The target is the competence protein TfoX from Bacillota.

Target sequence: MGTPKNVAEELIAGVADVRIRAMMGEWLVYFREKMVGTIEDGHLYVTIVPAAEELLPNAVRQSPHAGAKPRLRVENVSDKAFLYALFAAMWEELPANRRKTLR

Starting nanobody, numbered sequentially along the chain: QVQLQESGGGLVQAGGSLRLSCAASGRTDSILLTGWFRQAPGKEREFVAAISSSGGYINYADSVKGRFTISRDNAKNTVYLQMNSLKPEDTAVYYCAAIVDSERPGRWQYWGQGTQVTVSS

The two are predicted to dock like this:
């Protein structure tokens, strides 16, 4: 189980404005500072929002691991223009990341 | 900015075919996805098909799968919708739209003016 760093990096290589952050051997995926999904067991999963459902109408709905909320699994990760468009389309529908202030 | 212009609509009998064109101009290098939508009288606009700028992503609404084919010619900045086996239920104004690379992320930022397709029984 898990996703090697080089596999995660290759998956998002060529997609602008994306960064990844390690999470227990897997990866959180951020686009323009909002979390769009995860890379788990070598697969890209995106948050279920209307934009993602529109662009991925046939995607498998799957929990990436036991106890996780269902996500859409993205099969076509080789088309980087598509991945960028997907993340860009989702952005307005995702919650803002900046509301977590630890005090 | 991006401008989109549809053409190719018209009147056709059920079972017939039409080919719609969506010609793009302006900042066409910013286009990531081009899609077709349609709006029948008294109904909400609905998704029909989309294609990525690379051509590697193609998606169809279930109601048109197997009958419609989306394609693109990047040299002409044009996306086509080949509509075969047309049914009266396909009667609508057809719009092309684009998702573009911009500082304000979003979807379907630019729209054409629409072209009427009428399928008679």
């Amino acid at each position: 189980m898990g996703t090697p760093k080089n596999v995660a990096e290759e998956l998002i290589a060529g997609v602008a404005d994306v960064r990844i952050r390690a999470m227990m051997g897997e990866w959180l995926v951020y686009f323009r500072e909002k979390m769009v999904g995860t890379i788990e067991d070598g697969h890209l999963y995106v948050t279920i929002v209307p934009a993602a459902e529109e662009l991925l109408p046939n995607a498998v709905r799957q929990s990436p691991h036991a106890g996780a909320k269902p996500r859409l699994r993205v099969e076509n990760v080789s088309d980087k223009a598509f991945l960028y468009a997907l993340f860009a389309a989702m952005w307005e529908e995702l919650p803002a990341n900046r509301r977590k202030t630890l005090r | 900015q991006v401008q989109l212009q549809e053409s190719g609509g018209g009147l056709v009998q059920a079972g017939g075919s039409l080919r719609l064109s969506c010609a793009a101009s302006g900042r066409t290098d910013s286009i990531l996805l081009t899609g077709w939508f349609r709006q029948a009288p008294g109904k909400e606009r609905e998704f029909v098909a989309a294609i990525s700028s690379s051509g590697g992503y193609i998606n169809y609404a279930d109601s048109v799968k197997g009958r419609f084919t989306i394609s693109r010619d990047n040299a002409k900045n044009t996306v086509y919708l080949q509509m075969n086996s047309l049914k009266p239920e396909d009667t609508a104004v057809y719009y092309c739209a684009a998702i573009v690379d911009s500082e304000r992320p979003g979807r379907w930022q630019y729209w054409g003016q629409g072209t009427q397709v009428t399928v008679s029984s």

All structures and binding outcomes here are computer predictions, not measurements.

Step 1 is Leu32Gly + Arg104Lys + Gly106Asn, and predicted affinity falls sharply relative to the starting design. Originally, Leu32 in CDR1 rests against target Tyr84 and Ala85. In CDR3, Arg104 only grazes target Arg32, and Gly106 forms a backbone-to-backbone hydrogen bond with target Ala88. The variant has no reliable bound structure. Removing a hydrophobic side chain or crowding a close backbone contact could each explain this.

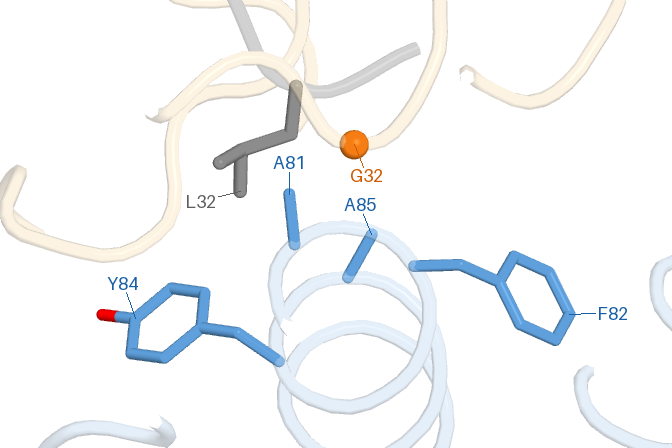
Leu32Gly beside target Ala81, Phe82, Tyr84 and Ala85, with the old side chain gray, the new one orange and target residues blue. Only one of the repeated predictions is pictured each time, with dashes for its possible hydrogen bonds; a bond that most other predictions lack is treated as absent in the text.

Step 2 tries Asp101Tyr in CDR3, and modelled binding rises. The aspartate both hydrogen-bonds to and packs against target Tyr84. The tyrosine keeps only the packing, while binder Leu32 gains a contact with target Ala81. The hydrogen bond seems dispensable, and a longer side chain may lie better along the target's ring. This variant becomes the working design.

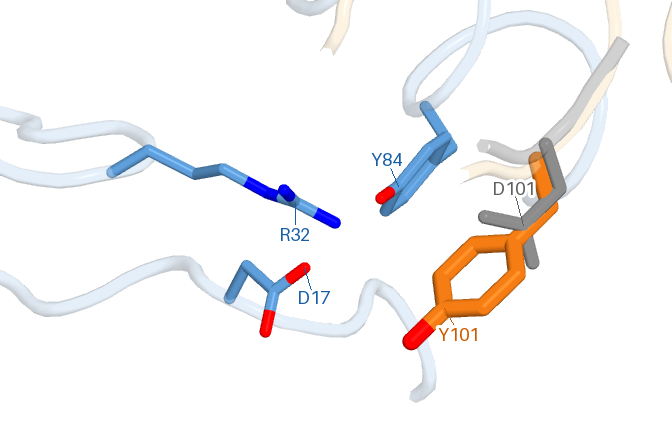
Asp101Tyr with target Asp17, Arg32 and Tyr84.

In step 3, Tyr57Leu + Gly106Asn likely disfavors complex formation strongly. Tyr57 in CDR2 packs against target Leu55 and Phe82, hydrogen-bonds to the Leu55 backbone, and uses its own backbone to bond to target Asp79. Leucine has neither its ring nor its hydroxyl, and no convincing complex emerges. Gly106Asn is present again, so the loss cannot be assigned to position 57.

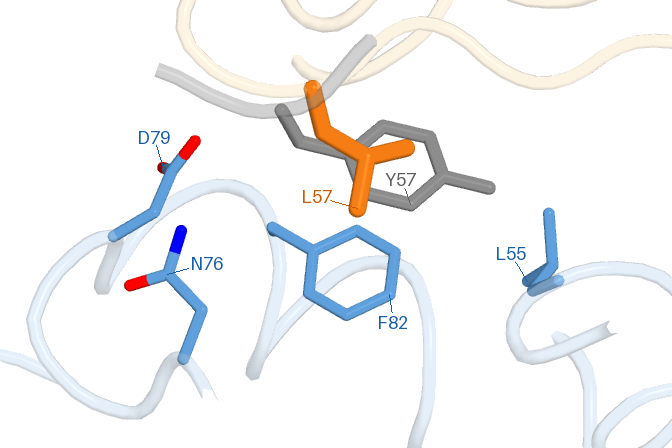
Tyr57Leu with target Leu55, Asn76, Asp79 and Phe82.

Carrying Ile99Val + Glu103Phe + Arg107Val in step 4, the binder is expected to attach far less firmly. All three sit in CDR3. Ile99 touches target Ala85, and the Glu103 backbone bonds to target Arg32. Arg107 bonds to the backbone of target Pro50, lies against Ala51 and Ala89, and forms a salt bridge with Glu93. The variant finds no dependable placement. Valine's lack of charge and reach at 107 is a plausible cause, though not an isolated one.

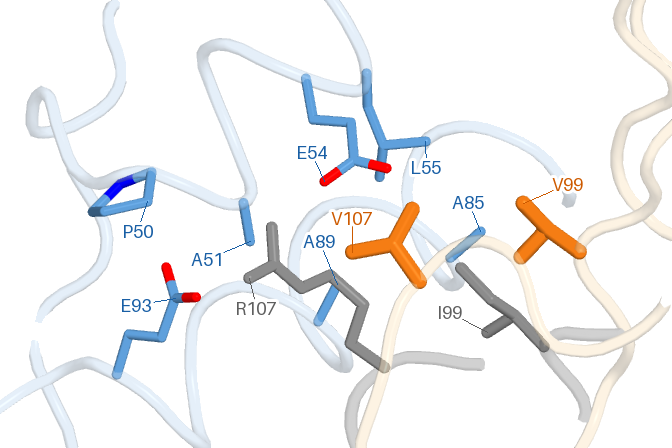
Arg107Val and Ile99Val with target Pro50, Ala51, Glu54, Leu55, Ala85, Ala89 and Glu93.

In step 5, Leu32Ile weakens predicted binding. Both side chains touch target Ala81, Tyr84 and Ala85, so the contacts do not explain the result. Isoleucine branches closer to the backbone, which may fit less comfortably against this helix.

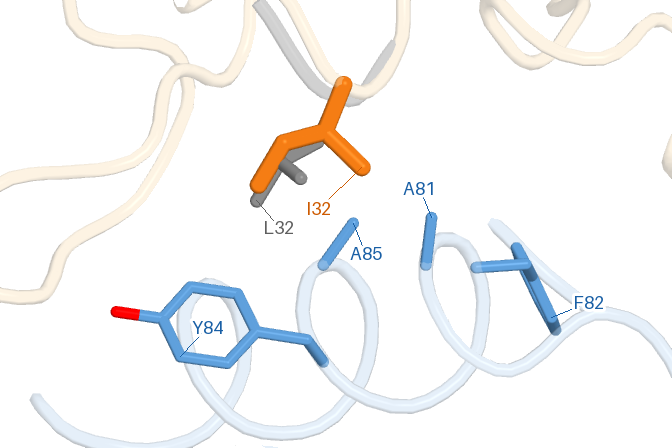
Leu32Ile with target Ala81, Phe82, Tyr84 and Ala85.

Step 6 puts Ser52Asp in CDR2: likely a much poorer binder than the working design. The serine hydrogen-bonds to target Asp79, whereas the aspartate places a second negative charge beside it. Binder Gly56 also loses its backbone hydrogen bonds to target Asn76 and Asp79. Repulsion probably pushes the loop away, so one mutation costs a neighbor's contacts too.

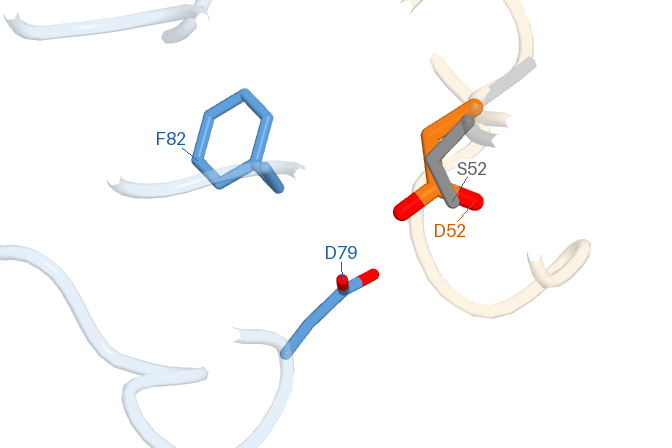
Ser52Asp with target Asp79 and Phe82.

For the step 7 variant, Leu33Ile + Tyr57Phe + Tyr101Arg, computed affinity falls. Isoleucine at 33 in CDR1 keeps the contacts with target Leu55, Phe82 and Ala85, and arginine at 101 still lies against target Tyr84. Phenylalanine at 57 retains the packing, but the hydrogen bonds to target Leu55 and Asp79 disappear. Binder Gly56 also loses target Asp79, and binder Ile99 loses target Ala85. The tyrosine hydroxyl may help seat CDR2, although the other mutations could contribute.

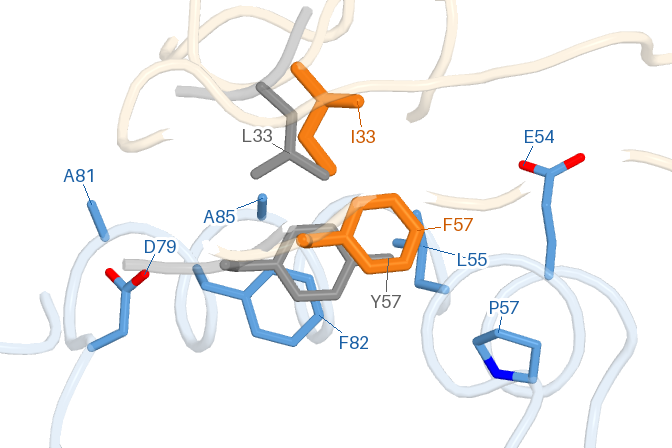
Tyr57Phe and Leu33Ile with target Glu54, Leu55, Pro57, Asp79, Ala81, Phe82 and Ala85.

Step 8 tries Ser53Gly + Ile99Leu, and binding holds about steady in the model. Ser53 in CDR2 only brushes target Ala81, and glycine makes no lasting contact. Leucine at 99 covers target Ala85 as isoleucine does, while binder Leu32 slips off target Ala81. Trading one hydrophobic side chain for another seems tolerated here, but the working design stays as it is.

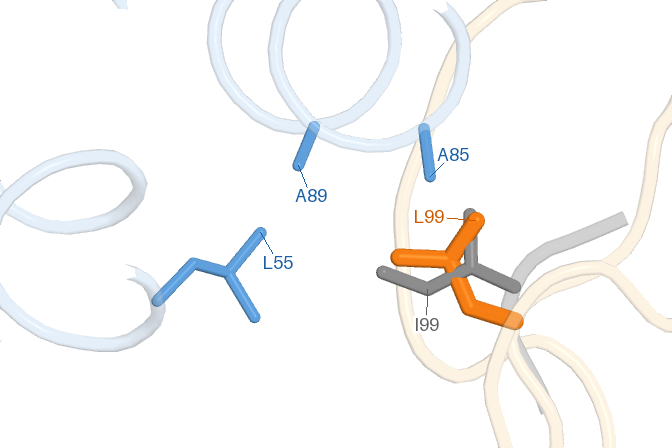
Ile99Leu with target Leu55, Ala85 and Ala89.

In step 9, Ile99Thr + Gly106Ser + Trp108Pro is predicted to strongly disfavor complex formation. Threonine brings a polar group to the contact with target Ala85, and serine adds a side chain where the backbone meets target Ala88. Proline removes the CDR3 indole that hydrogen-bonds to target Glu54 and rests on Leu55. No trustworthy bound structure results, and any of the three could be responsible.

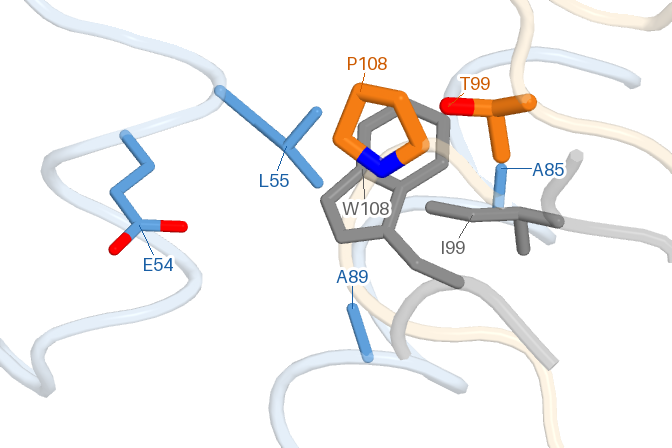
Ile99Thr and Trp108Pro with target Glu54, Leu55, Ala85 and Ala89.

With Leu32Ile + Tyr101Leu in step 10, the binder should attach much less firmly, by prediction. Leucine at 101 still touches target Tyr84, but position 32 loses target Ala81 and binder Leu33 loses target Phe82. The drop exceeds that for Leu32Ile alone, suggesting that leucine is a poor substitute for the longer tyrosine, at least in this combination.

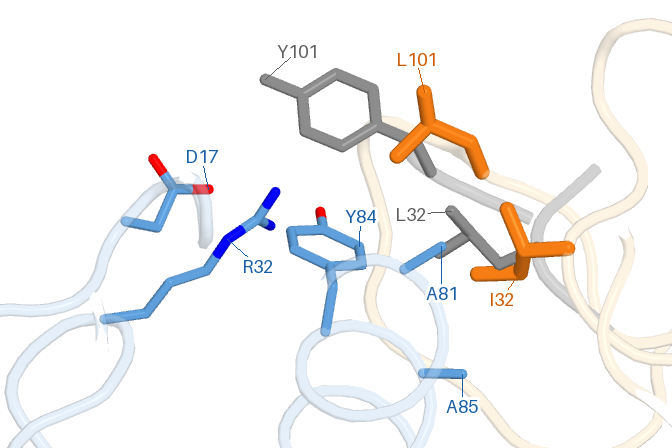
Leu32Ile and Tyr101Leu with target Asp17, Arg32, Ala81, Tyr84 and Ala85.

In step 11, Tyr101Lys + Arg107Lys strengthens modelled binding. Lysine at 101 packs against target Tyr84, as its long hydrocarbon stem allows, so an aromatic ring is not required. Lysine at 107 gives up target Pro50 and Ala51 but keeps the Ala89 contact and the Glu93 salt bridge. Binder Arg104 gains a salt bridge with target Glu92. Charge pairing along this acidic stretch may account for the gain, though neither mutation is tested alone. Both enter the working design.

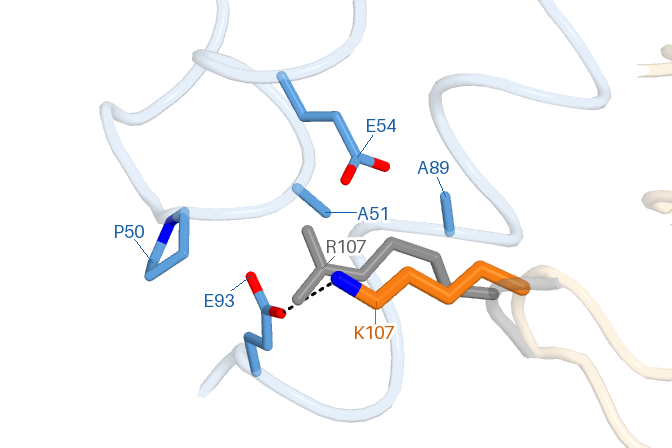
Arg107Lys with target Pro50, Ala51, Glu54, Ala89 and Glu93.

Step 12 introduces Tyr57Val + Gly106Trp + Trp108Asn: likely a far poorer binder than the working design. Valine removes the ring that covers target Leu55 and Phe82, tryptophan puts great bulk beside target Ala88, and asparagine replaces the residue bonded to target Glu54. With no credible complex to inspect, these effects cannot be separated.

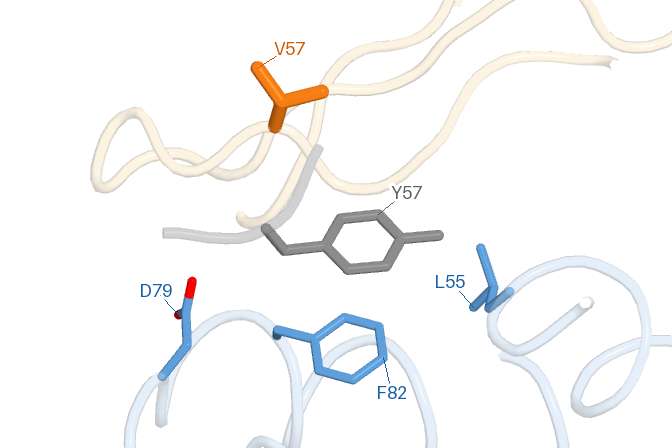
Tyr57Val laid onto the earlier design's pose, with target Leu55, Asp79 and Phe82.

For Leu33Gln + Gly106Asp in step 13, predicted affinity falls steeply, and the binder has no well-defined placement. Leu33 sits among target Leu55, Phe82 and Ala85, a hydrophobic patch likely to suit a polar amide poorly. Aspartate at 106 adds both bulk and charge at the backbone bond to target Ala88, which could explain the loss equally well.

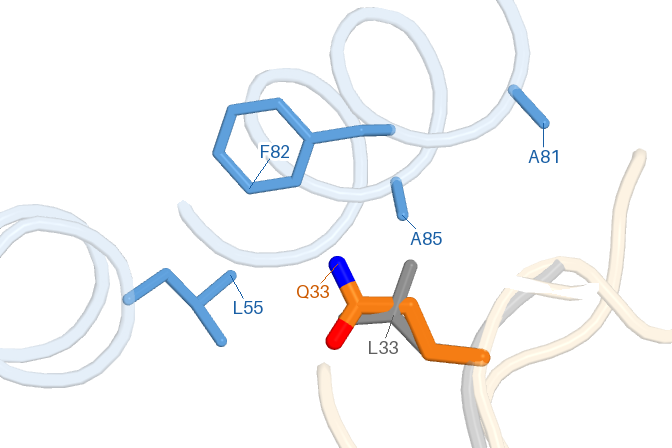
Leu33Gln laid onto the earlier design's pose, with target Leu55, Ala81, Phe82 and Ala85.

Step 14 tries Ser53Asp, and computed binding stays about level. The serine's faint contact with target Ala81 gives way to no persistent contact. Compare step 6: the same substitution at binder position 52 faces a target carboxylate, whereas position 53 apparently lies at the edge of the interface. The mutation is not kept.

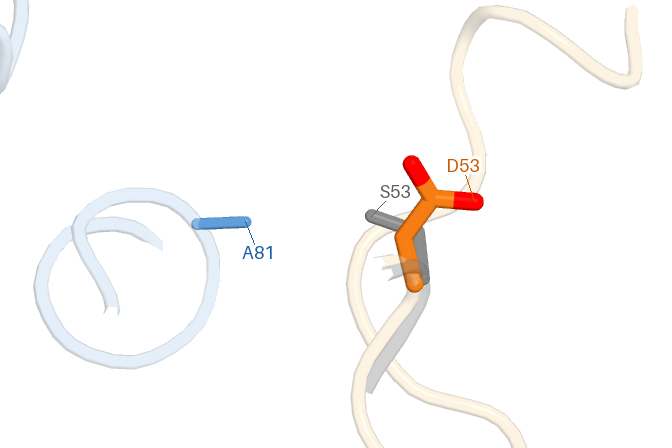
Ser53Asp with target Ala81.

In step 15, Leu32Lys + Ser54Gly + Ser102Gly likely favors complex formation. Lysine at 32 keeps target Ala81 and Tyr84 but leaves Ala85. Glycine at 54 in CDR2 gives up a hydrogen bond to target Asp79 and only skims that residue and Ala81. Glycine at 102 in CDR3 preserves the backbone bond to target Arg32, which needs no side chain.

Elsewhere, binder Ser52 takes up the contact with target Phe82 that binder Leu33 loses, and binder Lys101 reaches target Ala16. The loops may be settling into a better fit, but no single mutation can be credited. All three join the working design.

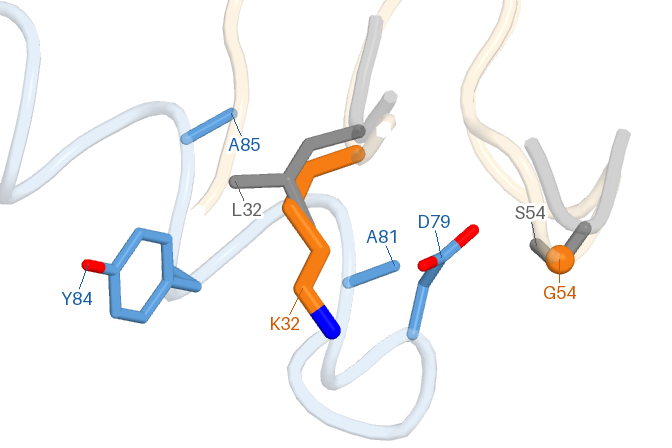
Leu32Lys and Ser54Gly with target Asp79, Ala81, Tyr84 and Ala85.

Carrying Gly106Leu in step 16, the binder is predicted to attach far less firmly. Glycine's backbone bond to target Ala88 brings the loop right up to the helix, and with leucine no reliable complex forms. This mutation isolates position 106 and suggests that there is no room for a side chain. The same problem could underlie steps 1, 3, 9, 12 and 13.

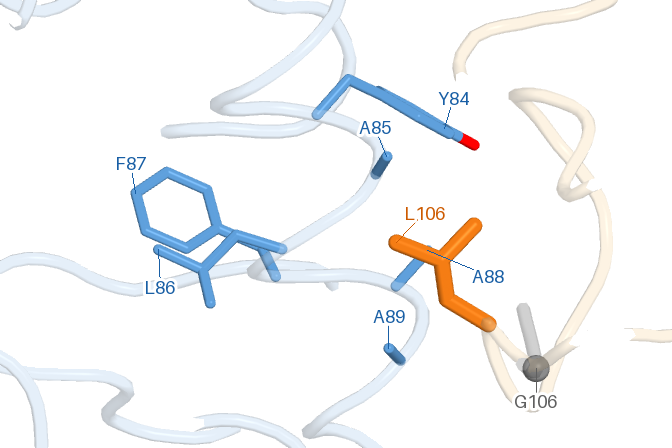
Gly106Leu laid onto the earlier design's pose, with the target helix from Tyr84 to Ala89.

In step 17, Gly106Pro greatly weakens predicted binding, again leaving no convincing bound structure. Proline restricts the backbone and has no amide hydrogen to donate, either of which could disrupt the bond to target Ala88. Taken together, the substitutions here point to a need for glycine's small size or its unusual backbone freedom.

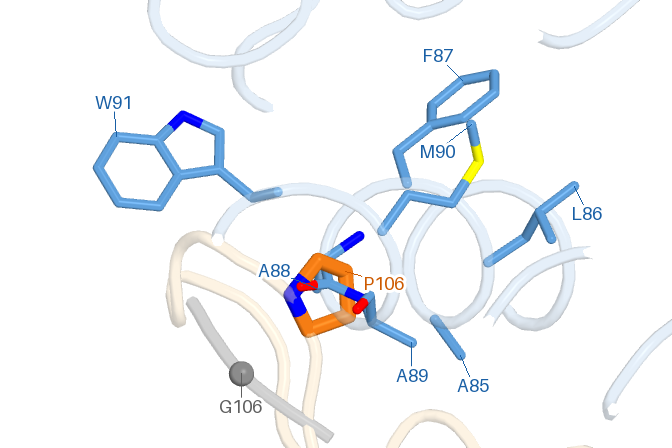
Gly106Pro laid onto the earlier design's pose, with the target helix from Ala85 to Trp91.

The best design overall comes from step 15 and differs from the start by Leu32Lys + Ser54Gly + Asp101Lys + Ser102Gly + Arg107Lys. It is predicted to bind far better than the starting nanobody, with a confidently modelled interface.

Final sequence: QVQLQESGGGLVQAGGSLRLSCAASGRTDSIKLTGWFRQAPGKEREFVAAISSGGGYINYADSVKGRFTISRDNAKNTVYLQMNSLKPEDTAVYYCAAIVKGERPGKWQYWGQGTQVTVSS

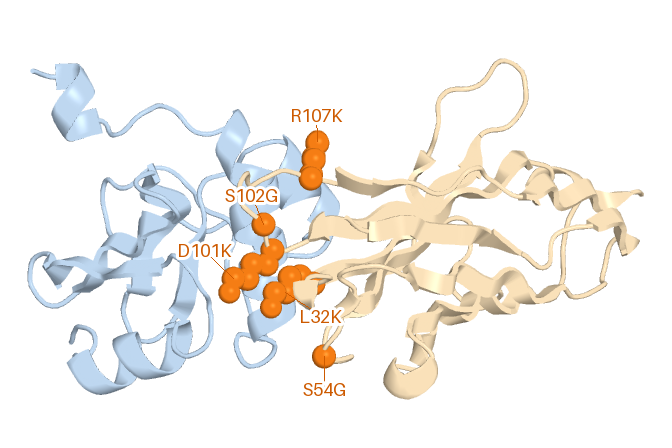
The whole final complex, with the target pale blue, the binder pale orange and the side chains that differ from the start as orange spheres.

The predictions favor a binder whose CDR3 lies close against the target helix around Ala88. That means glycine at binder position 106, since every variant replacing it fares far worse. Next to it, binder Pro105, which is never varied, packs against target Phe31, Arg32, Ala88 and Trp91, while the backbone at 102 and 103 bonds to target Arg32. Position 107 suits a long, positive side chain, and the final lysine pairs with target Glu54 and Glu93.

Around target Tyr84, the favored combination is lysine at binder positions 32 and 101, offering long stems for packing. The hydrophobic surface of target Leu55, Phe82 and Ala85 is met by binder Leu33, Tyr57 and isoleucine or leucine at 99, although these preferences rest on combined mutations. Target Asp79 is best served by neutral hydrogen-bond donors: the binder's Ser52 hydroxyl and the backbone at 56 and 57. Binder position 53 is permissive.

The predictions argue against any side chain at 106, a negative charge at 52 and isoleucine at 32. Less certainly, they also argue against losing the tyrosine at 57 or the positive charge at 107.